Scientist: An aspartate on a helix marks this site, with a nanobody lysine and tyrosine both reaching for it. The target is a histidine kinase from Ignicoccus, possibly just one domain.

Its sequence: MSSVEKYFGRERLIISIDGDATLGEAAERMHENAIGALLVTAEGGKVVGLITERDIIAALALGADPSRAKVKYYMTPWSEVITITPDVTVEEALKMMLDNGVRHLVVVQGNRVLGILSMRDLCAALMSS

The starting nanobody: QVQLVESGGGLVQPRGSLRLSCAASGFTGPAKFMSWYRQAPGKEREMVSTILRLVPETNYSDSVKGRFTISRDNAKNTVYLHMNSLKPEDTAVYYCNAYFGAGNPWGQGTQVTVSS

Backbone model:
Amino acid sequence: MSSVEKYFGRERLIISIDGDATLGEAAERMHENAIGALLVTAEGGKVVGLITERDIIAALALGADPSRAKVKYYMTPWSEVITITPDVTVEEALKMMLDNGVRHLVVVQGNRVLGILSMRDLCAALMSS
Amino acid sequence: QVQLVESGGGLVQPRGSLRLSCAASGFTGPAKFMSWYRQAPGKEREMVSTILRLVPETNYSDSVKGRFTISRDNAKNTVYLHMNSLKPEDTAVYYCNAYFGAGNPWGQGTQVTVSS
């Protein structure tokens, strides 16, 4: 079975956004990079959470102003983010997404964040195996 | 499993007041925001009010603004809807909804009937 580590050894760019940025800015960055989730950072580049397109859609559906609403108020705080290690298999990662009702997992190794793994990434991996 | 339980509905006279409660249980973390919706017979479900967890920000539909107040008790993971100056057109099943990022479960609803 293929592990998820092959998606993070190729200088994969980690896309992030400041927690004080707006939801509109987060949506723009997701669109520009064709991704559905961003790491959220605070002062000094510290990772403080995860924001997804679903979070943005939920906020907008309930009347948030995307030009003013701040990412840090709608994100999943880091203590609540679901993480995995690179040795986890594609099938295990997909099961974790389904069991927890999430479409993204953050991949960590030690104290280092390697990136974000999407359900699309896992589906592509299963189809190429 | 997150479970939302509404309570406080009932029959009330026009211009009366009611207080609805929605308690969340079985969660692995707090809801990012909680909302009240309502559905009158033959109509689509509509948003009534929303409150965020991380900031004291509230939103109301125009039809209830000034009459209804949403509040929360984060320690109890409970949201309240205080309804004043009730009108017959407020008659509906009121539903609680919570957004957790991973999902947005609904409660089973509580009937509010304002006599005409």

Colleague: That is the target's Asp55, met by the binder's Lys32 and Tyr99. Numbering is sequential along each chain, with no antibody scheme. Every structure and outcome here is a computed prediction, unconfirmed by experiment.

Scientist: The first binder mutant has tyrosine in place of Leu54, glycine in place of Tyr99 and serine in place of Asn104. Leu54 rests on target Tyr73, and Asn104 has no steady partner. Tyr99, in CDR3, lies against target Arg54, Asp55 and Ala58, hydrogen-bonding to the aspartate. Keep it or drop it?

Colleague: Drop it; predicted binding suffers. No reliable pose emerges. Losing Tyr99's ring and hydroxyl is the likeliest cause, though the substitutions can't be separated.

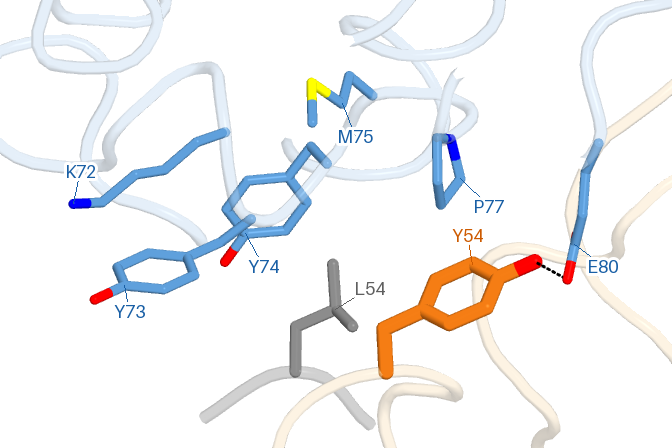
Tyrosine (orange) in place of Leu54 (gray), with target residues including Tyr73 and Tyr74 in blue. The close-ups each come from a single predicted structure, whose polar contacts are dashed; some don't hold up in repeat predictions, and the text doesn't count them.

Scientist: Consider valine in place of Pro30, which meets target Glu80 from CDR1, and isoleucine in place of Val55, which meets target Tyr73 from CDR2. Does that raise, lower or preserve binding?

Colleague: It roughly preserves predicted binding, so the start remains the running best. Val30 only grazes the glutamate, while Ile55 still sits on the tyrosine, which apparently accommodates an extra carbon.

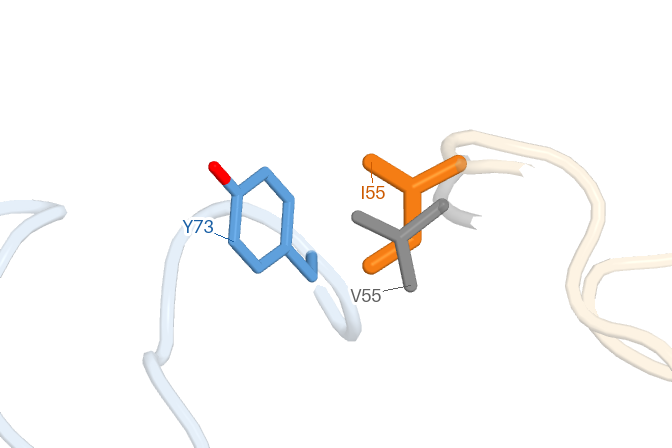
Isoleucine in place of Val55, beside target Tyr73.

Scientist: Take glutamine in place of Phe33, methionine in place of Leu52 and phenylalanine in place of Tyr99, the aspartate's partner. Phe33 covers target Ala58, Ala59, Leu62 and Tyr74, and Leu52 shares that tyrosine. Is this bad news?

Colleague: Yes, predicted binding suffers badly, and the binder's placement is uncertain. Glutamine probably suits that hydrophobic patch poorly, and phenylalanine lacks Tyr99's hydrogen-bonding hydroxyl.

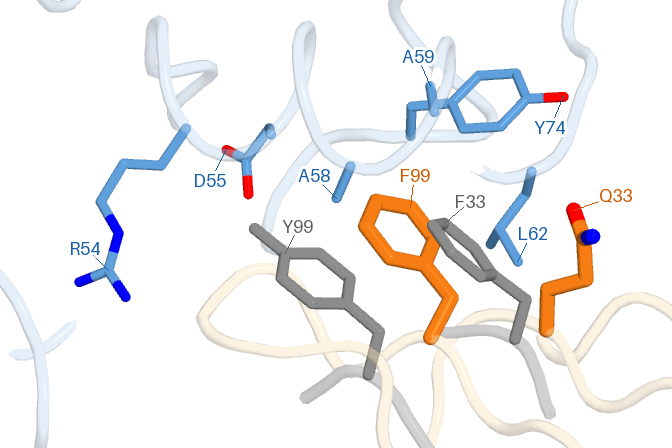
Phenylalanine in place of Tyr99 and glutamine in place of Phe33, with target Asp55, Ala58, Leu62 and Tyr74.

Scientist: Good or bad: arginine in place of Pro30, tyrosine in place of Phe33 and glycine in place of Tyr99? The originals touch the target's Glu80, hydrophobic patch and Asp55, respectively.

Colleague: Bad for predicted binding. Without a trustworthy pose, I can't tell whether arginine reaches the glutamate. The missing Tyr99 side chain is again a suspect.

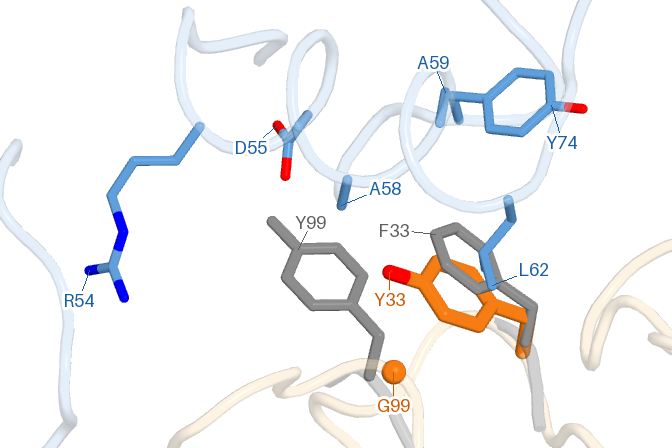
Tyrosine in place of Phe33 and glycine in place of Tyr99, with target Asp55, Leu62 and Tyr74.

Scientist: Try phenylalanine in place of Val55, on target Tyr73, with tryptophan in place of Tyr99 and asparagine in place of Gly101. The glycine just brushes target Arg54 and Asp55, where Tyr99 sits. Will this bind worse?

Colleague: Yes, it is predicted to, with no settled pose. Larger side chains may crowd the site, and tryptophan, though aromatic, cannot reproduce tyrosine's hydroxyl.

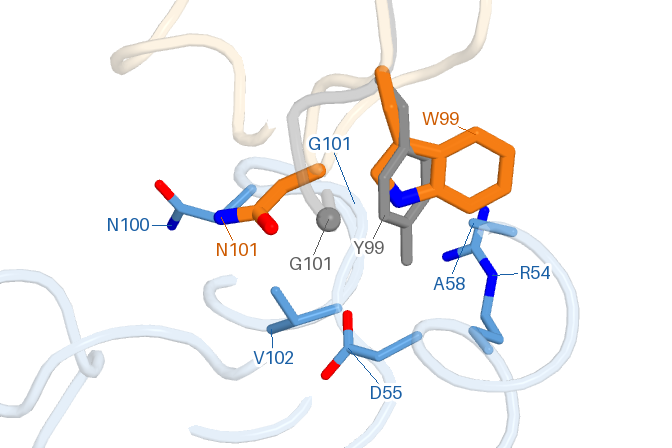
Tryptophan in place of Tyr99 and asparagine in place of binder Gly101, with target Arg54 and Asp55.

Scientist: Would you keep isoleucine in place of Thr50 with aspartate in place of Asn59? In CDR2, Thr50 leans on target Leu62, and Asn59 skims it.

Colleague: Drop them; modelled binding falls, and the new contacts are unclear. Isoleucine looks suitable beside leucine, but its bulk, or the aspartate's charge, may not fit.

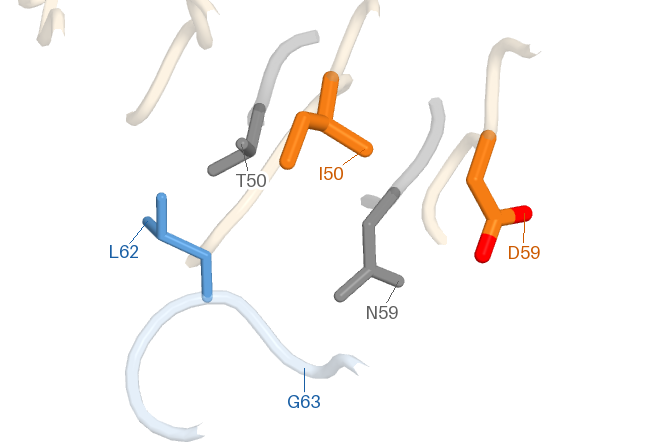
Isoleucine in place of Thr50 and aspartate in place of Asn59, with target Leu62 and Gly63.

Scientist: Consider glycine in place of Pro30 and alanine in place of Leu54, trimming the residues on target Glu80 and Tyr73. Does binding rise, fall or hold?

Colleague: Predicted binding rises, making this the running best. Gly30 has no steady contact, Ala54 still reaches the tyrosine, and binder Tyr37 now meets target Leu62. Less bulk and a freer backbone may let the loops settle better.

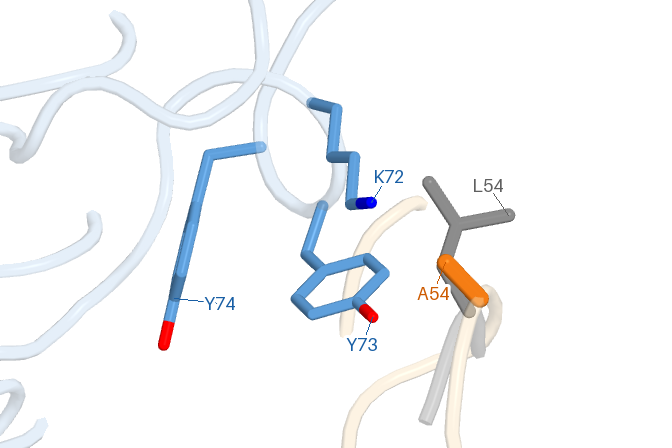
Alanine in place of Leu54, with target Lys72, Tyr73 and Tyr74.

Scientist: On that background, is isoleucine in place of Thr50 with valine in place of Ala54 bad news? The old residues touch target Leu62 and Tyr73, respectively.

Colleague: Yes, expected binding drops sharply, leaving no dependable pose. Both Ile50 mutants lose, suggesting limited room there, though valine could also undo a benefit of the small alanine.

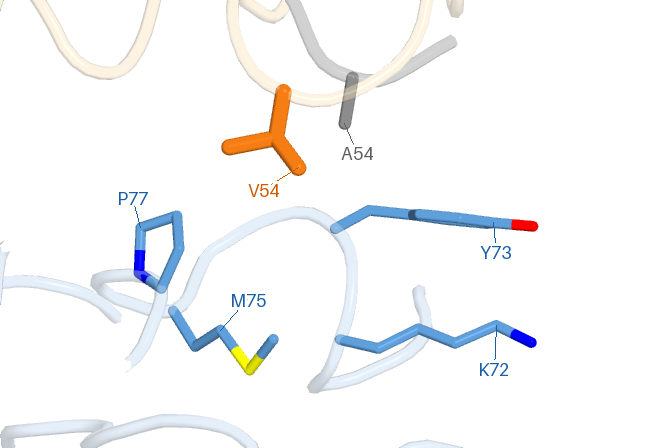
Valine in place of Ala54, with target Lys72, Tyr73 and Pro77.

Scientist: Good or bad: arginine in place of Gly30, glycine in place of Glu57 and glycine in place of Tyr99? Only Tyr99 has steady contacts, now including a hydrogen bond to target Arg54's backbone.

Colleague: Very bad for predicted binding, and the binder finds no clear seat. Glycine at 99 presumably strips away both packing and hydrogen bonds along that helix.

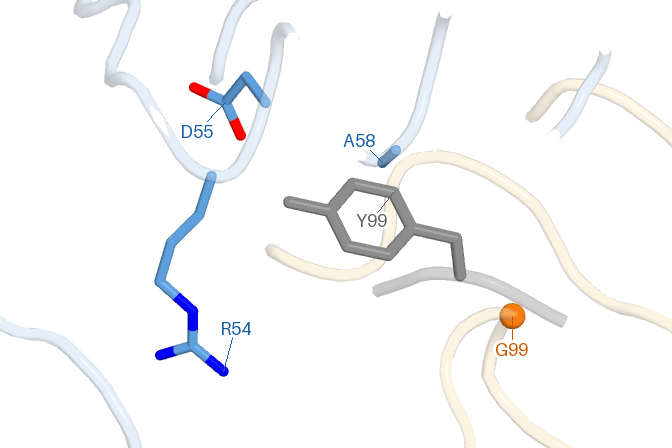
Glycine in place of Tyr99, with target Arg54, Asp55 and Ala58.

Scientist: Will tyrosine in place of Leu52 with serine in place of Arg53 bind worse? Leu52 contacts target Tyr74, and Arg53 forms a salt bridge with target Glu80.

Colleague: Yes, the prediction is worse, with an unreliable pose. The ring may be too big for leucine's spot. Serine cannot form the salt bridge, but this pair doesn't show whether that matters.

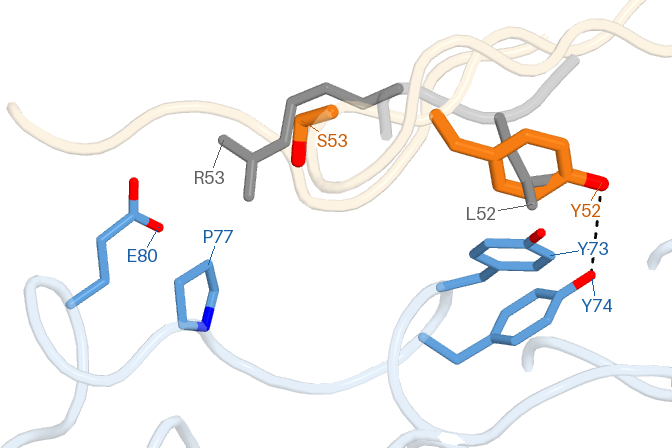
Tyrosine in place of Leu52 and serine in place of Arg53, with target Tyr74 and Glu80.

Scientist: What about serine in place of Gly30, aspartate in place of Pro56 and tryptophan in place of Glu57? None of the originals holds the target steadily. Keep or drop?

Colleague: Keep them; predicted binding improves, giving a new running best. Trp57 lies on the target loop at Gly63 and Ala64, Ser30 brushes target Glu80, and Asp56 has no steady partner. Binder Lys32 regains a starting hydrogen bond to target Tyr74's backbone, while the binder's Tyr37 contact and Arg53 salt bridge disappear. A broad ring covering small loop residues plausibly helps, though its effect isn't isolated.

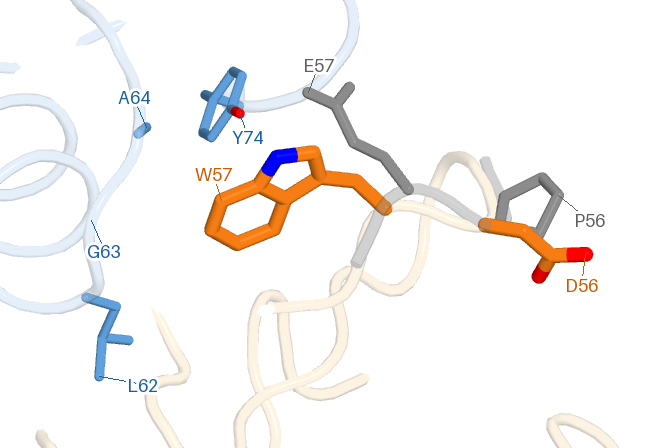
Tryptophan in place of Glu57 and aspartate in place of Pro56, with target Gly63 and Ala64.

Scientist: Consider arginine in place of Lys32 and threonine in place of Leu52. Lys32 forms a salt bridge with target Asp55 and hydrogen-bonds to the target's Thr76 and Tyr74 backbone. Leu52 rests against that tyrosine. Does this raise, lower or preserve binding?

Colleague: It lowers predicted binding. Arg32 keeps the aspartate and threonine but loses the backbone bond, and Thr52 still touches the tyrosine. Binder Arg53 recovers its bridge and Trp57 reaches target Leu62, yet binder Val55 leaves target Tyr73 and Tyr99 loses its bond to target Arg54. Shape may matter here as well as charge.

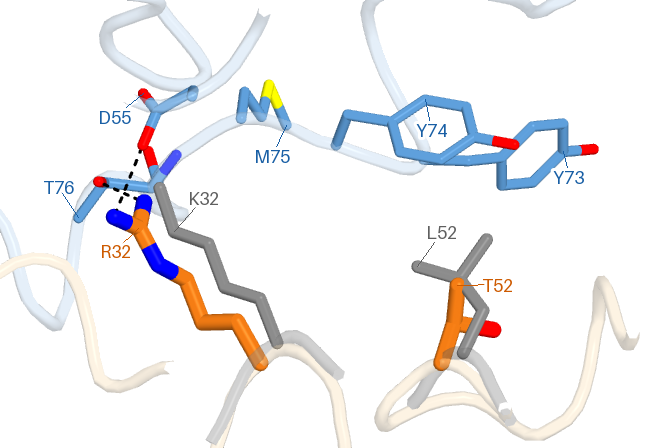
Arginine in place of Lys32 and threonine in place of Leu52, with target Asp55, Tyr74 and Thr76.

Scientist: Is isoleucine in place of both Arg53 and Val55 bad news? In the running best, Arg53 only skims target Pro77, and Val55 sits on target Tyr73.

Colleague: No, good news: predicted binding rises, and this becomes the running best. Ile53 has no steady contact and Ile55 keeps the tyrosine, so contacts don't explain the gain. Ile55 also appears in the neutral mutant, which tentatively points to position 53.

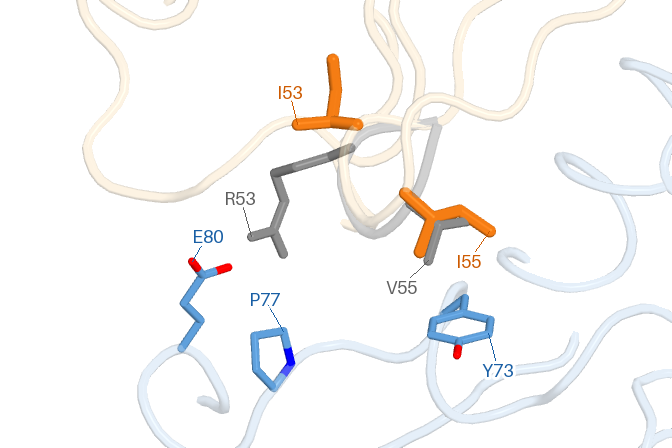
Isoleucine in place of both Val55 and Arg53, with target Tyr73, Pro77 and Glu80.

Scientist: Good or bad: glutamate in place of Gly29, phenylalanine in place of Leu52 and leucine in place of Gly101? Gly29 grazes target Glu80, Leu52 meets target Tyr74, and binder Gly101's backbone hydrogen-bonds to target Arg54.

Colleague: Very bad for computed binding, with no credible pose. Glutamate might repel target Glu80, and either larger hydrophobic residue could crowd the interface.

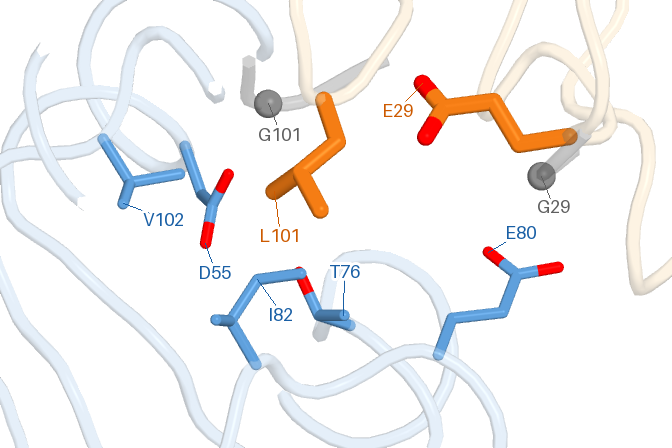
Leucine in place of binder Gly101 and glutamate in place of Gly29, with target Asp55, Glu80 and Val102.

Scientist: Will arginine in place of Thr50 with tyrosine in place of Gly101 bind worse? Those binder residues contact target Leu62 and Arg54, respectively.

Colleague: Yes, far worse in the prediction, and the arrangement is unresolved. A long, charged side chain probably suits the leucine poorly, and CDR3 may need glycine's small size or flexibility.

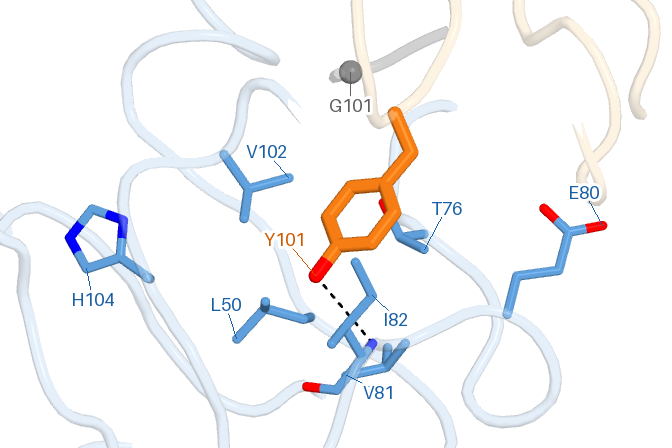
Tyrosine in place of binder Gly101, with target Thr76, Val102 and His104.

Scientist: Which design comes out best overall?

Colleague: The one carrying Ser30, Ile53, Ala54, Ile55, Asp56 and Trp57. Its predicted binding is far better than the start's, with moderate confidence in the interface.

Its sequence: QVQLVESGGGLVQPRGSLRLSCAASGFTGSAKFMSWYRQAPGKEREMVSTILIAIDWTNYSDSVKGRFTISRDNAKNTVYLHMNSLKPEDTAVYYCNAYFGAGNPWGQGTQVTVSS

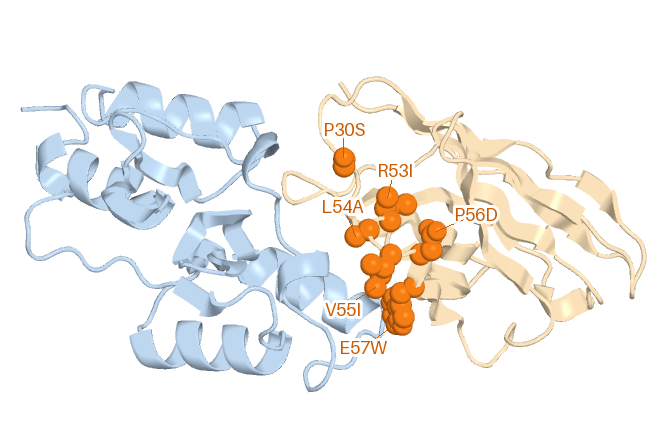
The final complex, with the target pale blue, the binder pale orange and side chains differing from the start as orange spheres.

Scientist: So what does this target want from a binder?

Colleague: The predictions favor lysine at 32 and tyrosine at 99 around target Asp55, with glycine at 101 offering its backbone to target Arg54. Alongside, they favor hydrophobic cover: binder Phe33 on the target's Ala59, Leu62 and Tyr74, Leu52 on that same tyrosine, and valine or isoleucine at 55 on target Tyr73. A compact Thr50 sits against target Leu62, whose backbone hydrogen-bonds to binder Asn59. At the edges, they favor tryptophan at 57 over the target loop and small residues at 54 and 30, where serine ends up hydrogen-bonding to target Glu80. A salt bridge to that glutamate appears dispensable.

They disfavor replacing binder Lys32, Phe33, Leu52 or Tyr99, even with similar residues, and enlarging positions 50 or 101. Since every mutant combines substitutions, each of these preferences remains an inference.